Client: The target is a fatty acid synthase-like protein from Wasmannia auropunctata, possibly a single domain of it.

Target sequence: LDNHILAYRRYYCHKDKSYIILGGLGGFGLELTDWLIFRGARNVVLISRTGIKNGYQRMKVQLWKSYGVNVLIIKDIDVANIQDCEYLLRTAEKEGPVDAIFNLGVVLKDSVLKNQTAETFAESF

Starting minibinder: SPLLTDKESYKAIVEAYAEGFALIYDYVEGREISKEELIERVRKVFDESLRENNFSEEHKKVLKAFEEQLVRAVRNIN

The two are predicted to dock like this:
Amino acid sequence: LDNHILAYRRYYCHKDKSYIILGGLGGFGLELTDWLIFRGARNVVLISRTGIKNGYQRMKVQLWKSYGVNVLIIKDIDVANIQDCEYLLRTAEKEGPVDAIFNLGVVLKDSVLKNQTAETFAESF
Amino acid sequence: SPLLTDKESYKAIVEAYAEGFALIYDYVEGREISKEELIERVRKVFDESLRENNFSEEHKKVLKAFEEQLVRAVRNIN
């Protein structure tokens, strides 16, 4: 009668693809990574300016790895720099074809996001 | 109802964002509705989150900023 229960139509993550999260070790980044893993993601690439800085971040990363998730943390990416973006994409592709890129940093600085430039994009980190 | 803690707010905001993103992803794959309808569905996800959760004023601004990021992304789809 209700065949829509089996057709859970929302975004499904693919275990063989990679998911890039800019700002991935921030509070929102940790929550989004949980969500992606719940939806099947098994290769996640977290971009962070500082890397792991506290015990909670370390615990979350260790927990995900214990589930068999491949977690890659990359520091020092300047997304306004095309060479850094190319490096990021090539590095992530080694873990699997990139399926999505989530930019969490842009939102927190300014509620008006009408015109993004490479410089505006980079400021969100 | 009491204000959400920071962790509860982050979780609720990310859930709305992820659901909105999932709608966009499905749209790109299927192209079964108009962009205008997609924007309305995305906004509805965030409106429901705002209605269901007692966010601080600071977190309401963050929620709105994520909504507008997704709406802008829809408008930029080729």

Consultant: All structures and binding effects here are computed predictions, not laboratory measurements.

Client: Can you tell me whether glutamine in place of the binder's Tyr17 damages the interface?

Consultant: Yes, predicted binding suffers badly. Tyr17, on the binder's first helix, rests against the target's Phe102 and Leu104, and with glutamine no reliable bound arrangement emerges. A smaller, polar side chain probably cannot cover that hydrophobic patch as the ring does.

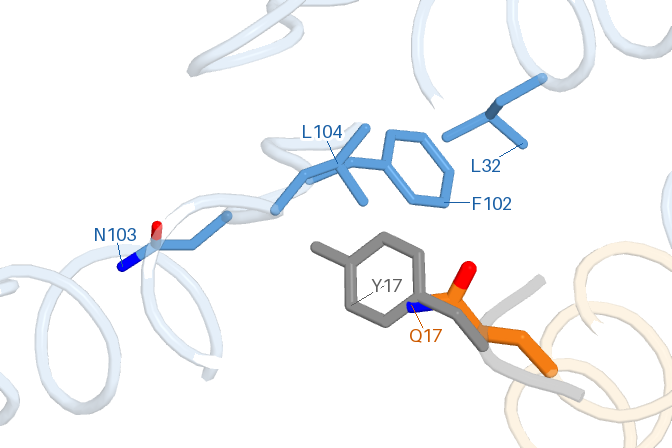
Glutamine (new side chain, orange) in place of Tyr17 (old, gray), with target residues including Phe102 and Leu104 in blue. The close-ups each come from a single predicted structure, whose polar contacts are dashed; a bond that most other predictions lack is treated as absent in the text.

Client: Serine in place of Tyr10, isoleucine in place of Tyr17 and leucine in place of Phe66: keep or toss?

Consultant: Toss; modelled binding worsens sharply. Binder Tyr10 lies against target Gly27 and Phe28, while Phe66, on the binder's third helix, meets target Phe28, Leu104 and Val107. With those rings and Tyr17's gone, the binder has no dependable placement. Lost aromatic surface may be why, though no single mutation can be blamed.

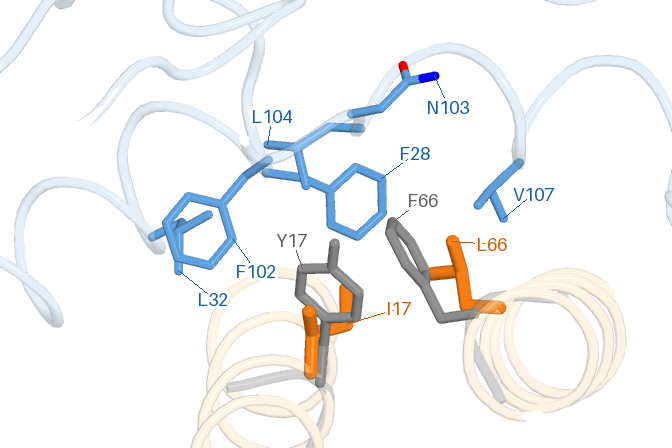
Leucine in place of Phe66 and isoleucine in place of Tyr17, overlaid on the earlier pose near target Phe28, Phe102 and Leu104.

Client: With leucine in place of Ile13, would you call the binder stronger or weaker?

Consultant: Much weaker, by prediction. Ile13, on the first helix, touches the target's Phe28, and the leucine version cannot be docked with confidence. The two side chains are equal in size and both hydrophobic, so the branching pattern seems to matter.

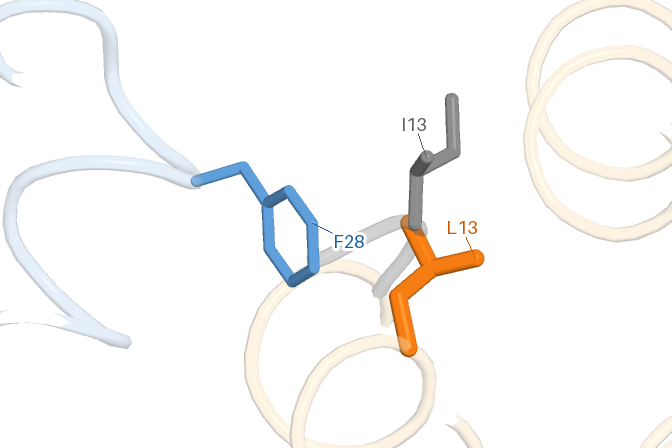
Leucine in place of Ile13, beside target Phe28.

Client: Is binding lower or higher with histidine in place of Val14 and isoleucine in place of Glu19?

Consultant: Far lower, as computed, with no trustworthy complex. Binder Val14 nestles among target Phe28, Glu31 and Leu32, whereas Glu19, on the same helix, has no lasting contact. I suspect histidine is too bulky and polar for that spot, but its effect is not isolated.

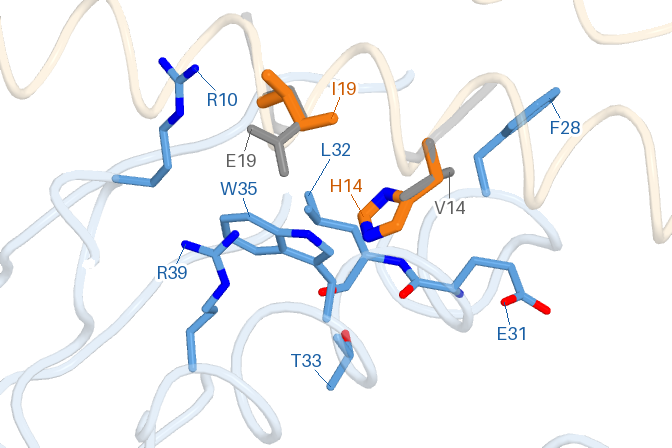
Histidine in place of Val14 and isoleucine in place of Glu19, overlaid on the earlier pose with target Phe28, Glu31, Leu32 and Trp35.

Client: Does lysine in place of Tyr10 help or hurt?

Consultant: It helps predicted binding, and this becomes the current lead. The binder shifts, with lysine lying against target Gly27 and Phe28 as tyrosine did. Its hydrocarbon stem may preserve the packing while its charge suits the target's nearby Glu31, though the contacts alone do not explain the gain.

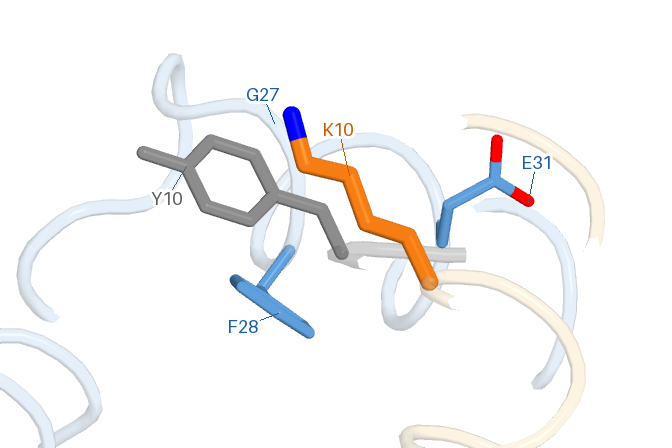
Lysine in place of Tyr10, with target Gly27, Phe28 and Glu31.

Client: Would arginine in place of Lys7, aspartate in place of Glu19 and isoleucine in place of Tyr25 damage the interface?

Consultant: Yes, binding is expected to suffer. Along the first helix, Arg7 merely leans on target Tyr56, where lysine made a hydrogen bond as well as a salt bridge to target Glu31. Asp19 trades a graze of target Trp35 for contact with target Tyr8. Ile25 meets target Tyr11 but gives up the hydrogen bond to target Asp99. The lost polar links plausibly outweigh the new packing.

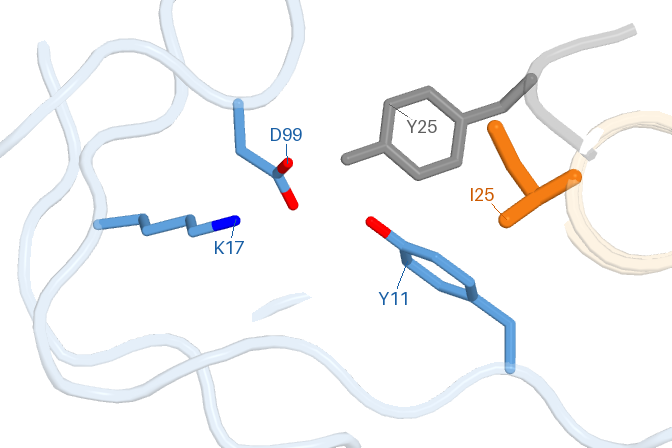
Isoleucine in place of Tyr25, with target Tyr11 and Asp99.

Client: Histidine in place of Val14, leucine in place of Glu15 and histidine in place of Arg72: keep or toss?

Consultant: Toss; computed binding falls steeply, leaving no credible docking. Binder Glu15 only brushes target Trp35, and Arg72, on the third helix, has no regular partner. Histidine again replaces the closely packed Val14, which strengthens the suspicion against it without proving it.

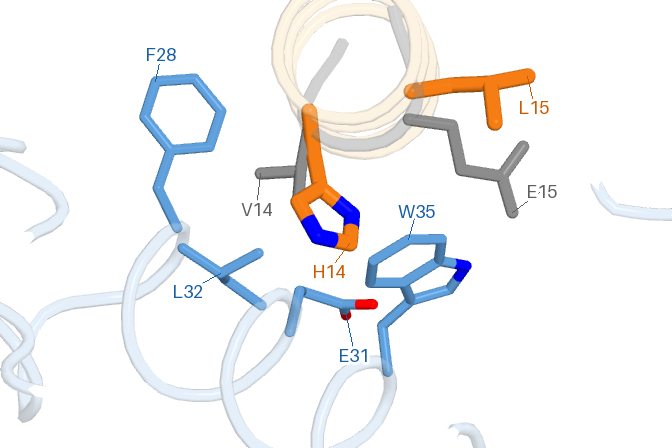
Histidine in place of Val14 and leucine in place of Glu15, with target Phe28, Glu31, Leu32 and Trp35.

Client: Would valine in place of Ile13, isoleucine in place of Val62 and aspartate in place of Phe66 make a stronger or weaker binder?

Consultant: A far weaker one is predicted, with its position unresolved. All three original residues touch target Phe28, and Val62 also reaches target Leu108. Aspartate looks the most costly, since burying a charge among hydrophobic groups is unfavorable, but the other mutations may contribute.

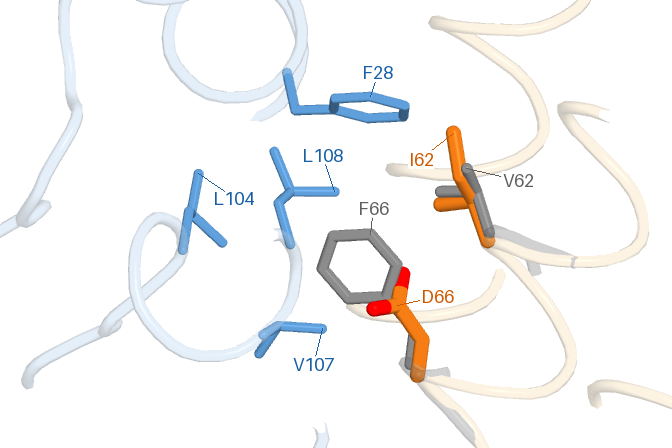
Aspartate in place of Phe66 and isoleucine in place of Val62, overlaid on the earlier pose near target Phe28, Leu104 and Leu108.

Client: Is binding lower or higher with arginine in place of Lys7, methionine in place of Ala18 and arginine in place of Tyr25?

Consultant: Higher, as modelled, so all three join the current lead. Where Ala18 reached only target Trp35, Met18 also meets the target's Tyr11, Leu32 and Phe102, apparently filling a hydrophobic hollow. Arg25 rests on target Tyr11 and engages target Asp99 through a salt bridge and a backbone hydrogen bond. Arg7 keeps the bond to target Tyr56 but loses target Glu31, and as the binder shifts, its Asp26 pairs with target Arg10. The credit belongs to the set.

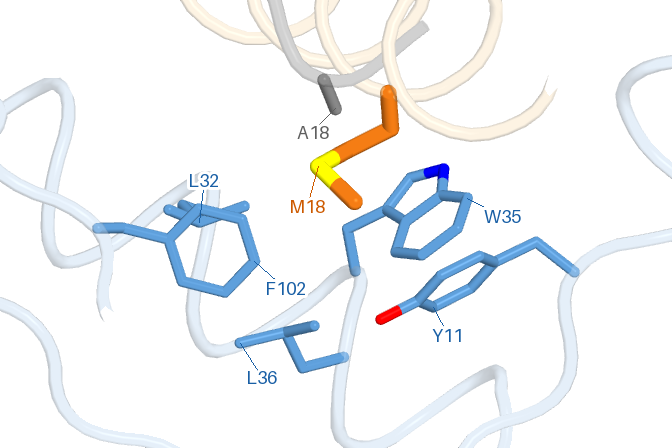
Methionine in place of Ala18, among target Tyr11, Leu32, Trp35 and Phe102.

Client: Does leucine in place of Lys10 help or hurt?

Consultant: It hurts predicted binding greatly. Leucine still touches target Gly27 and Phe28 and now meets target Glu31, while binder Arg7 switches from target Tyr56 to Glu31. A branched, uncharged group may suit that acidic neighbor poorly compared with a flexible, positive lysine.

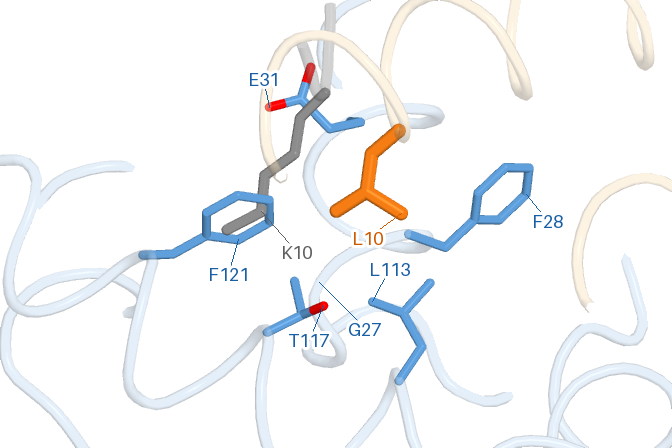
Leucine in place of Lys10, with target Gly27, Phe28 and Glu31.

Client: Do leucine in place of Met18, glycine in place of Val45 and aspartate in place of Glu68 damage the interface?

Consultant: Yes, modelled binding suffers. Leu18 retains methionine's partners, and positions 45 and 68, on the second and third helices, make no sustained contact before or after. Binder Asp26 loses target Arg10, though other contacts form, including binder Glu15 with target Trp35. The cause is unclear; glycine and aspartate might destabilize their helices.

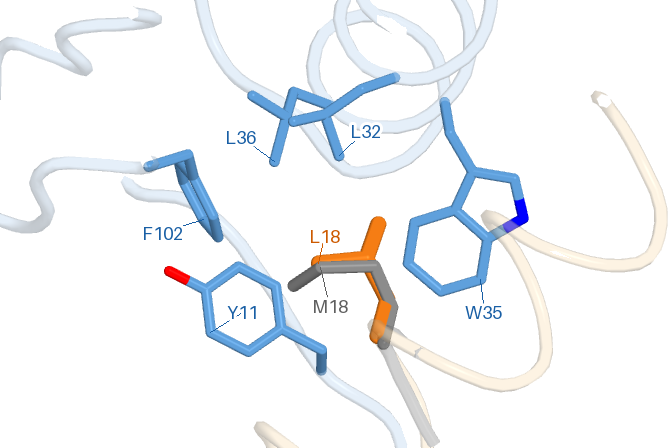
Leucine in place of Met18, among target Tyr11, Leu32, Trp35 and Phe102.

Client: Arginine in place of the binder's Lys11: keep or toss?

Consultant: Either. Predicted binding is about the same, and the current lead retains lysine. Both positive side chains only skim target Glu31, which suggests a peripheral position. Binder Arg7 gains a salt bridge to that glutamate but also approaches the like charge of target Lys60.

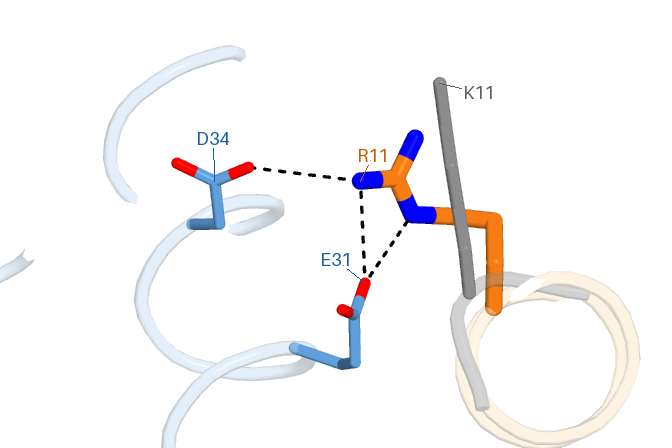
Arginine in place of Lys11, with target Glu31 and Asp34.

Client: With alanine in place of Lys10, histidine in place of Glu15 and serine in place of Arg25, is the binder stronger or weaker?

Consultant: Much weaker, the prediction says. Ala10 holds target Phe28 but loses target Gly27, and His15 grazes target Trp35 as glutamate did. Ser25 loses the links to target Asp99 and scarcely reaches target Tyr11. The side chains at 10 and 25 are probably too short, although this step cannot separate their effects.

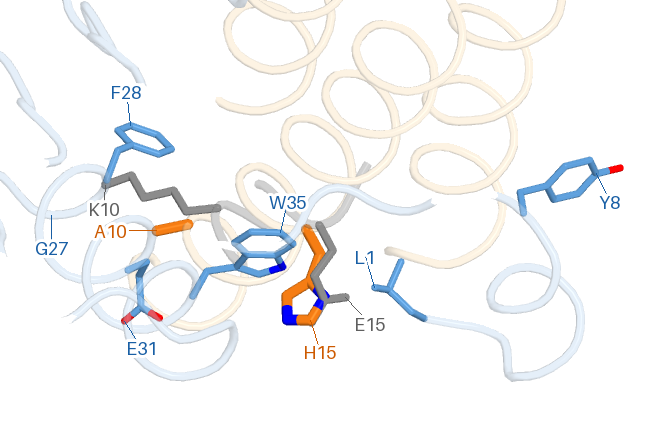
Alanine in place of Lys10 and histidine in place of Glu15, with target Gly27, Phe28 and Trp35.

Client: Is binding lower or higher with leucine in place of Ile13, lysine in place of Tyr17 and phenylalanine in place of Val62?

Consultant: Far lower by prediction, and no convincing complex forms. Binder Ile13 and Val62 both contact target Phe28, while Tyr17 covers target Phe102. Leucine at 13 was already harmful alone in the starting design; a charge at 17 and extra bulk at 62 could compound that.

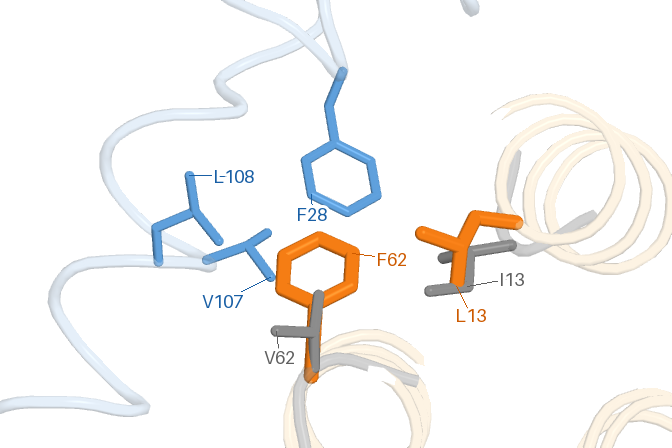
Phenylalanine in place of Val62 and leucine in place of Ile13, overlaid on the earlier pose near target Phe28, Val107 and Leu108.

Client: Do lysine in place of Glu15, histidine in place of Ala22 and tryptophan in place of Phe66 help or hurt?

Consultant: They hurt computed binding severely, and the binder's placement becomes uncertain. Glu15 hardly reaches target Trp35, but Ala22 sits against target Tyr11, and Phe66 against target Phe28, Leu104 and Val107. Larger side chains may overcrowd either of those packed sites.

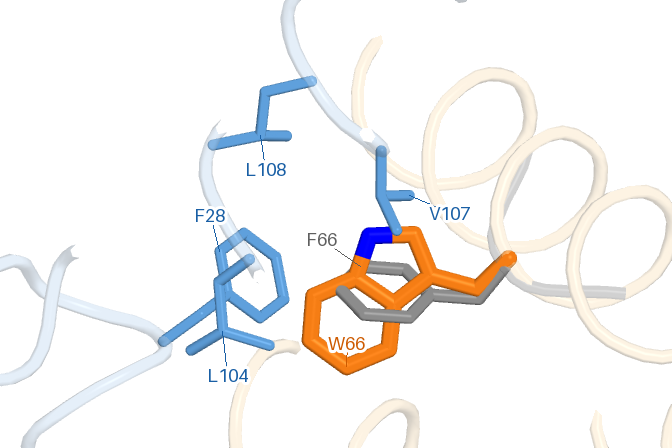
Tryptophan in place of Phe66, overlaid on the earlier pose near target Phe28, Leu104 and Val107.

Client: Can you tell me whether serine in place of Val62 and lysine in place of Leu70 damage the interface?

Consultant: No, they are predicted to benefit binding, and both enter the current lead. On the third helix, Ser62 still touches target Phe28, while Lys70 forms a salt bridge with target Asp110 where leucine had no stable partner. Binder Tyr17 also regains target Leu104. The new charge pair is an attractive explanation, but neither mutation appears alone.

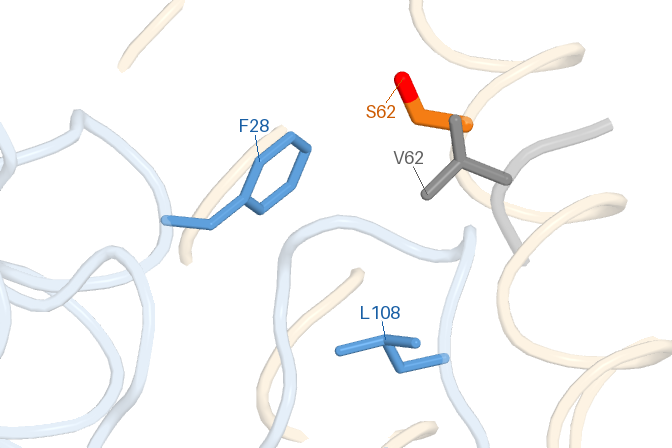
Serine in place of Val62, with target Phe28 and Leu108.

Client: Histidine in place of Phe21: keep or toss?

Consultant: Either. Expected binding is essentially unchanged, so phenylalanine stays. This first-helix histidine still lies against target Tyr11 and Phe102, losing target Ala100 but hydrogen-bonding to the tyrosine. The new bond may offset the reduced packing.

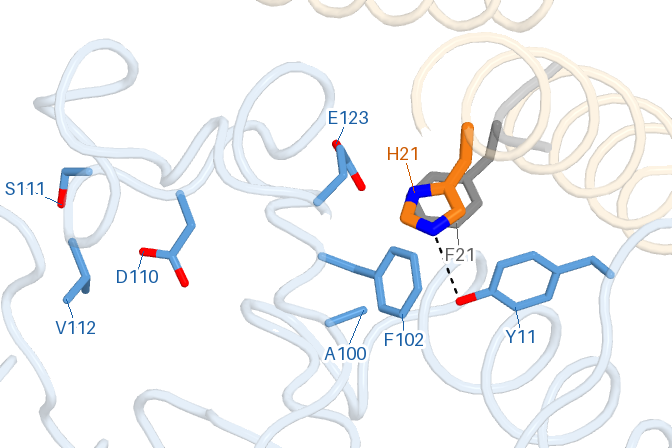
Histidine in place of Phe21, with target Tyr11, Ala100 and Phe102.

Client: Would proline in place of Lys10 and valine in place of Arg25 give a stronger or weaker binder?

Consultant: Far weaker, as modelled. Pro10 keeps target Phe28 but not target Gly27, and Val25 loses arginine's whole network with target Tyr11 and Asp99. Valine's side chain cannot make those polar bonds, and proline may distort the helix, so either could be responsible.

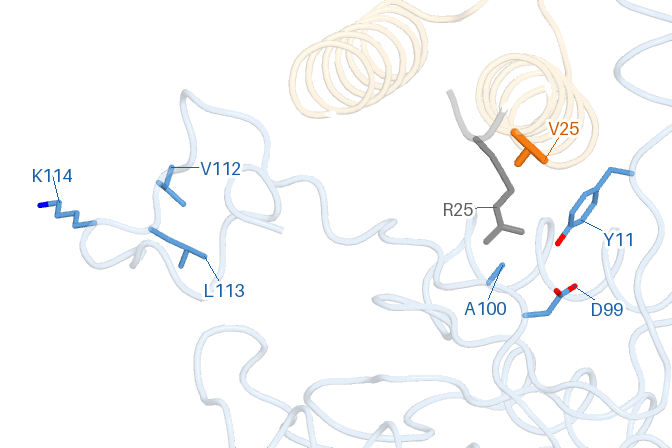
Valine in place of Arg25, with target Tyr11 and Asp99.

Client: Is binding lower or higher with tyrosine in place of Arg7, valine in place of Lys10 and arginine in place of Gln69?

Consultant: Much lower in the prediction, with no settled way of docking. In the current lead, Arg7 pairs with target Glu31, and Lys10 lies on target Gly27 and Phe28. Gln69, on the third helix, hydrogen-bonds to the backbone of target Asn103 and touches target Asp110. This step may disturb any of those contacts.

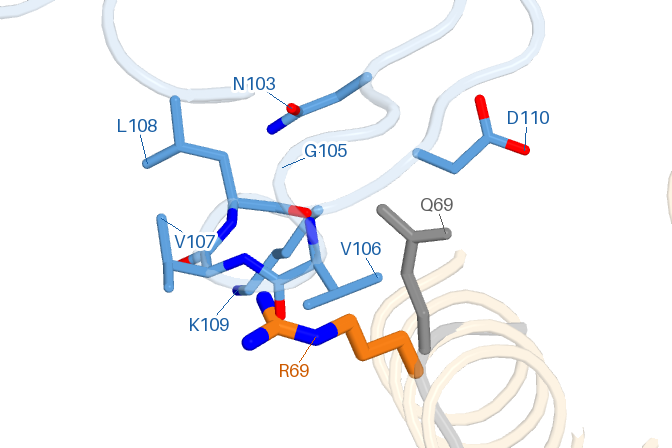
Arginine in place of Gln69, overlaid on the earlier pose near target Asn103 and Asp110.

Client: Which design comes out best overall?

Consultant: The one carrying Arg7, Lys10, Met18, Arg25, Ser62 and Lys70. It is predicted to bind far better than the start, with a confidently modelled interface.

Its sequence is: SPLLTDRESKKAIVEAYMEGFALIRDYVEGREISKEELIERVRKVFDESLRENNFSEEHKKSLKAFEEQKVRAVRNIN

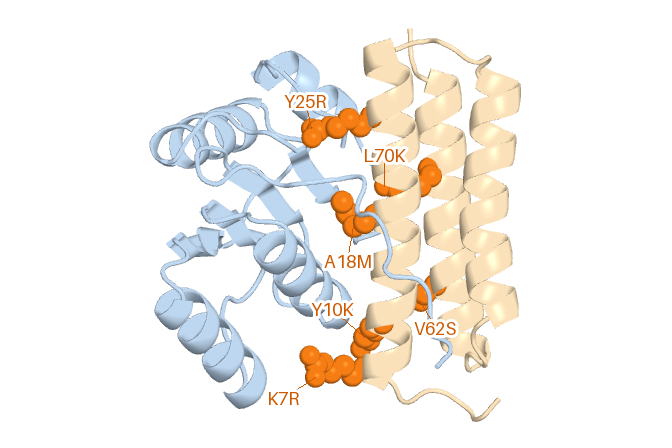
The whole final complex, with the target pale blue, the binder pale orange and side chains that differ from the start as orange spheres.

Client: What does this target want from a binder?

Consultant: The predictions favor a closely fitted hydrophobic center. The binder's Ile13 and Phe66 meet target Phe28, an aromatic Tyr17 covers target Phe102 and Leu104, and a compact Val14 and longer Met18 lie against target Leu32 and Trp35. Position 21 accepts either a phenylalanine or a histidine ring.

Around that center, they favor long, positive side chains: Lys10 over target Gly27 and Phe28, and Arg7, Arg25 and Lys70 facing the target's Glu31, Asp99 and Asp110, respectively. Only Lys10 shows its benefit in isolation.

They argue most directly against leucine at binder position 10 or 13 and glutamine at 17. On the weaker evidence of combined mutations, they also disfavor histidine at 14, short side chains at 10 or 25, and replacing Phe66 with something smaller, charged or bulkier.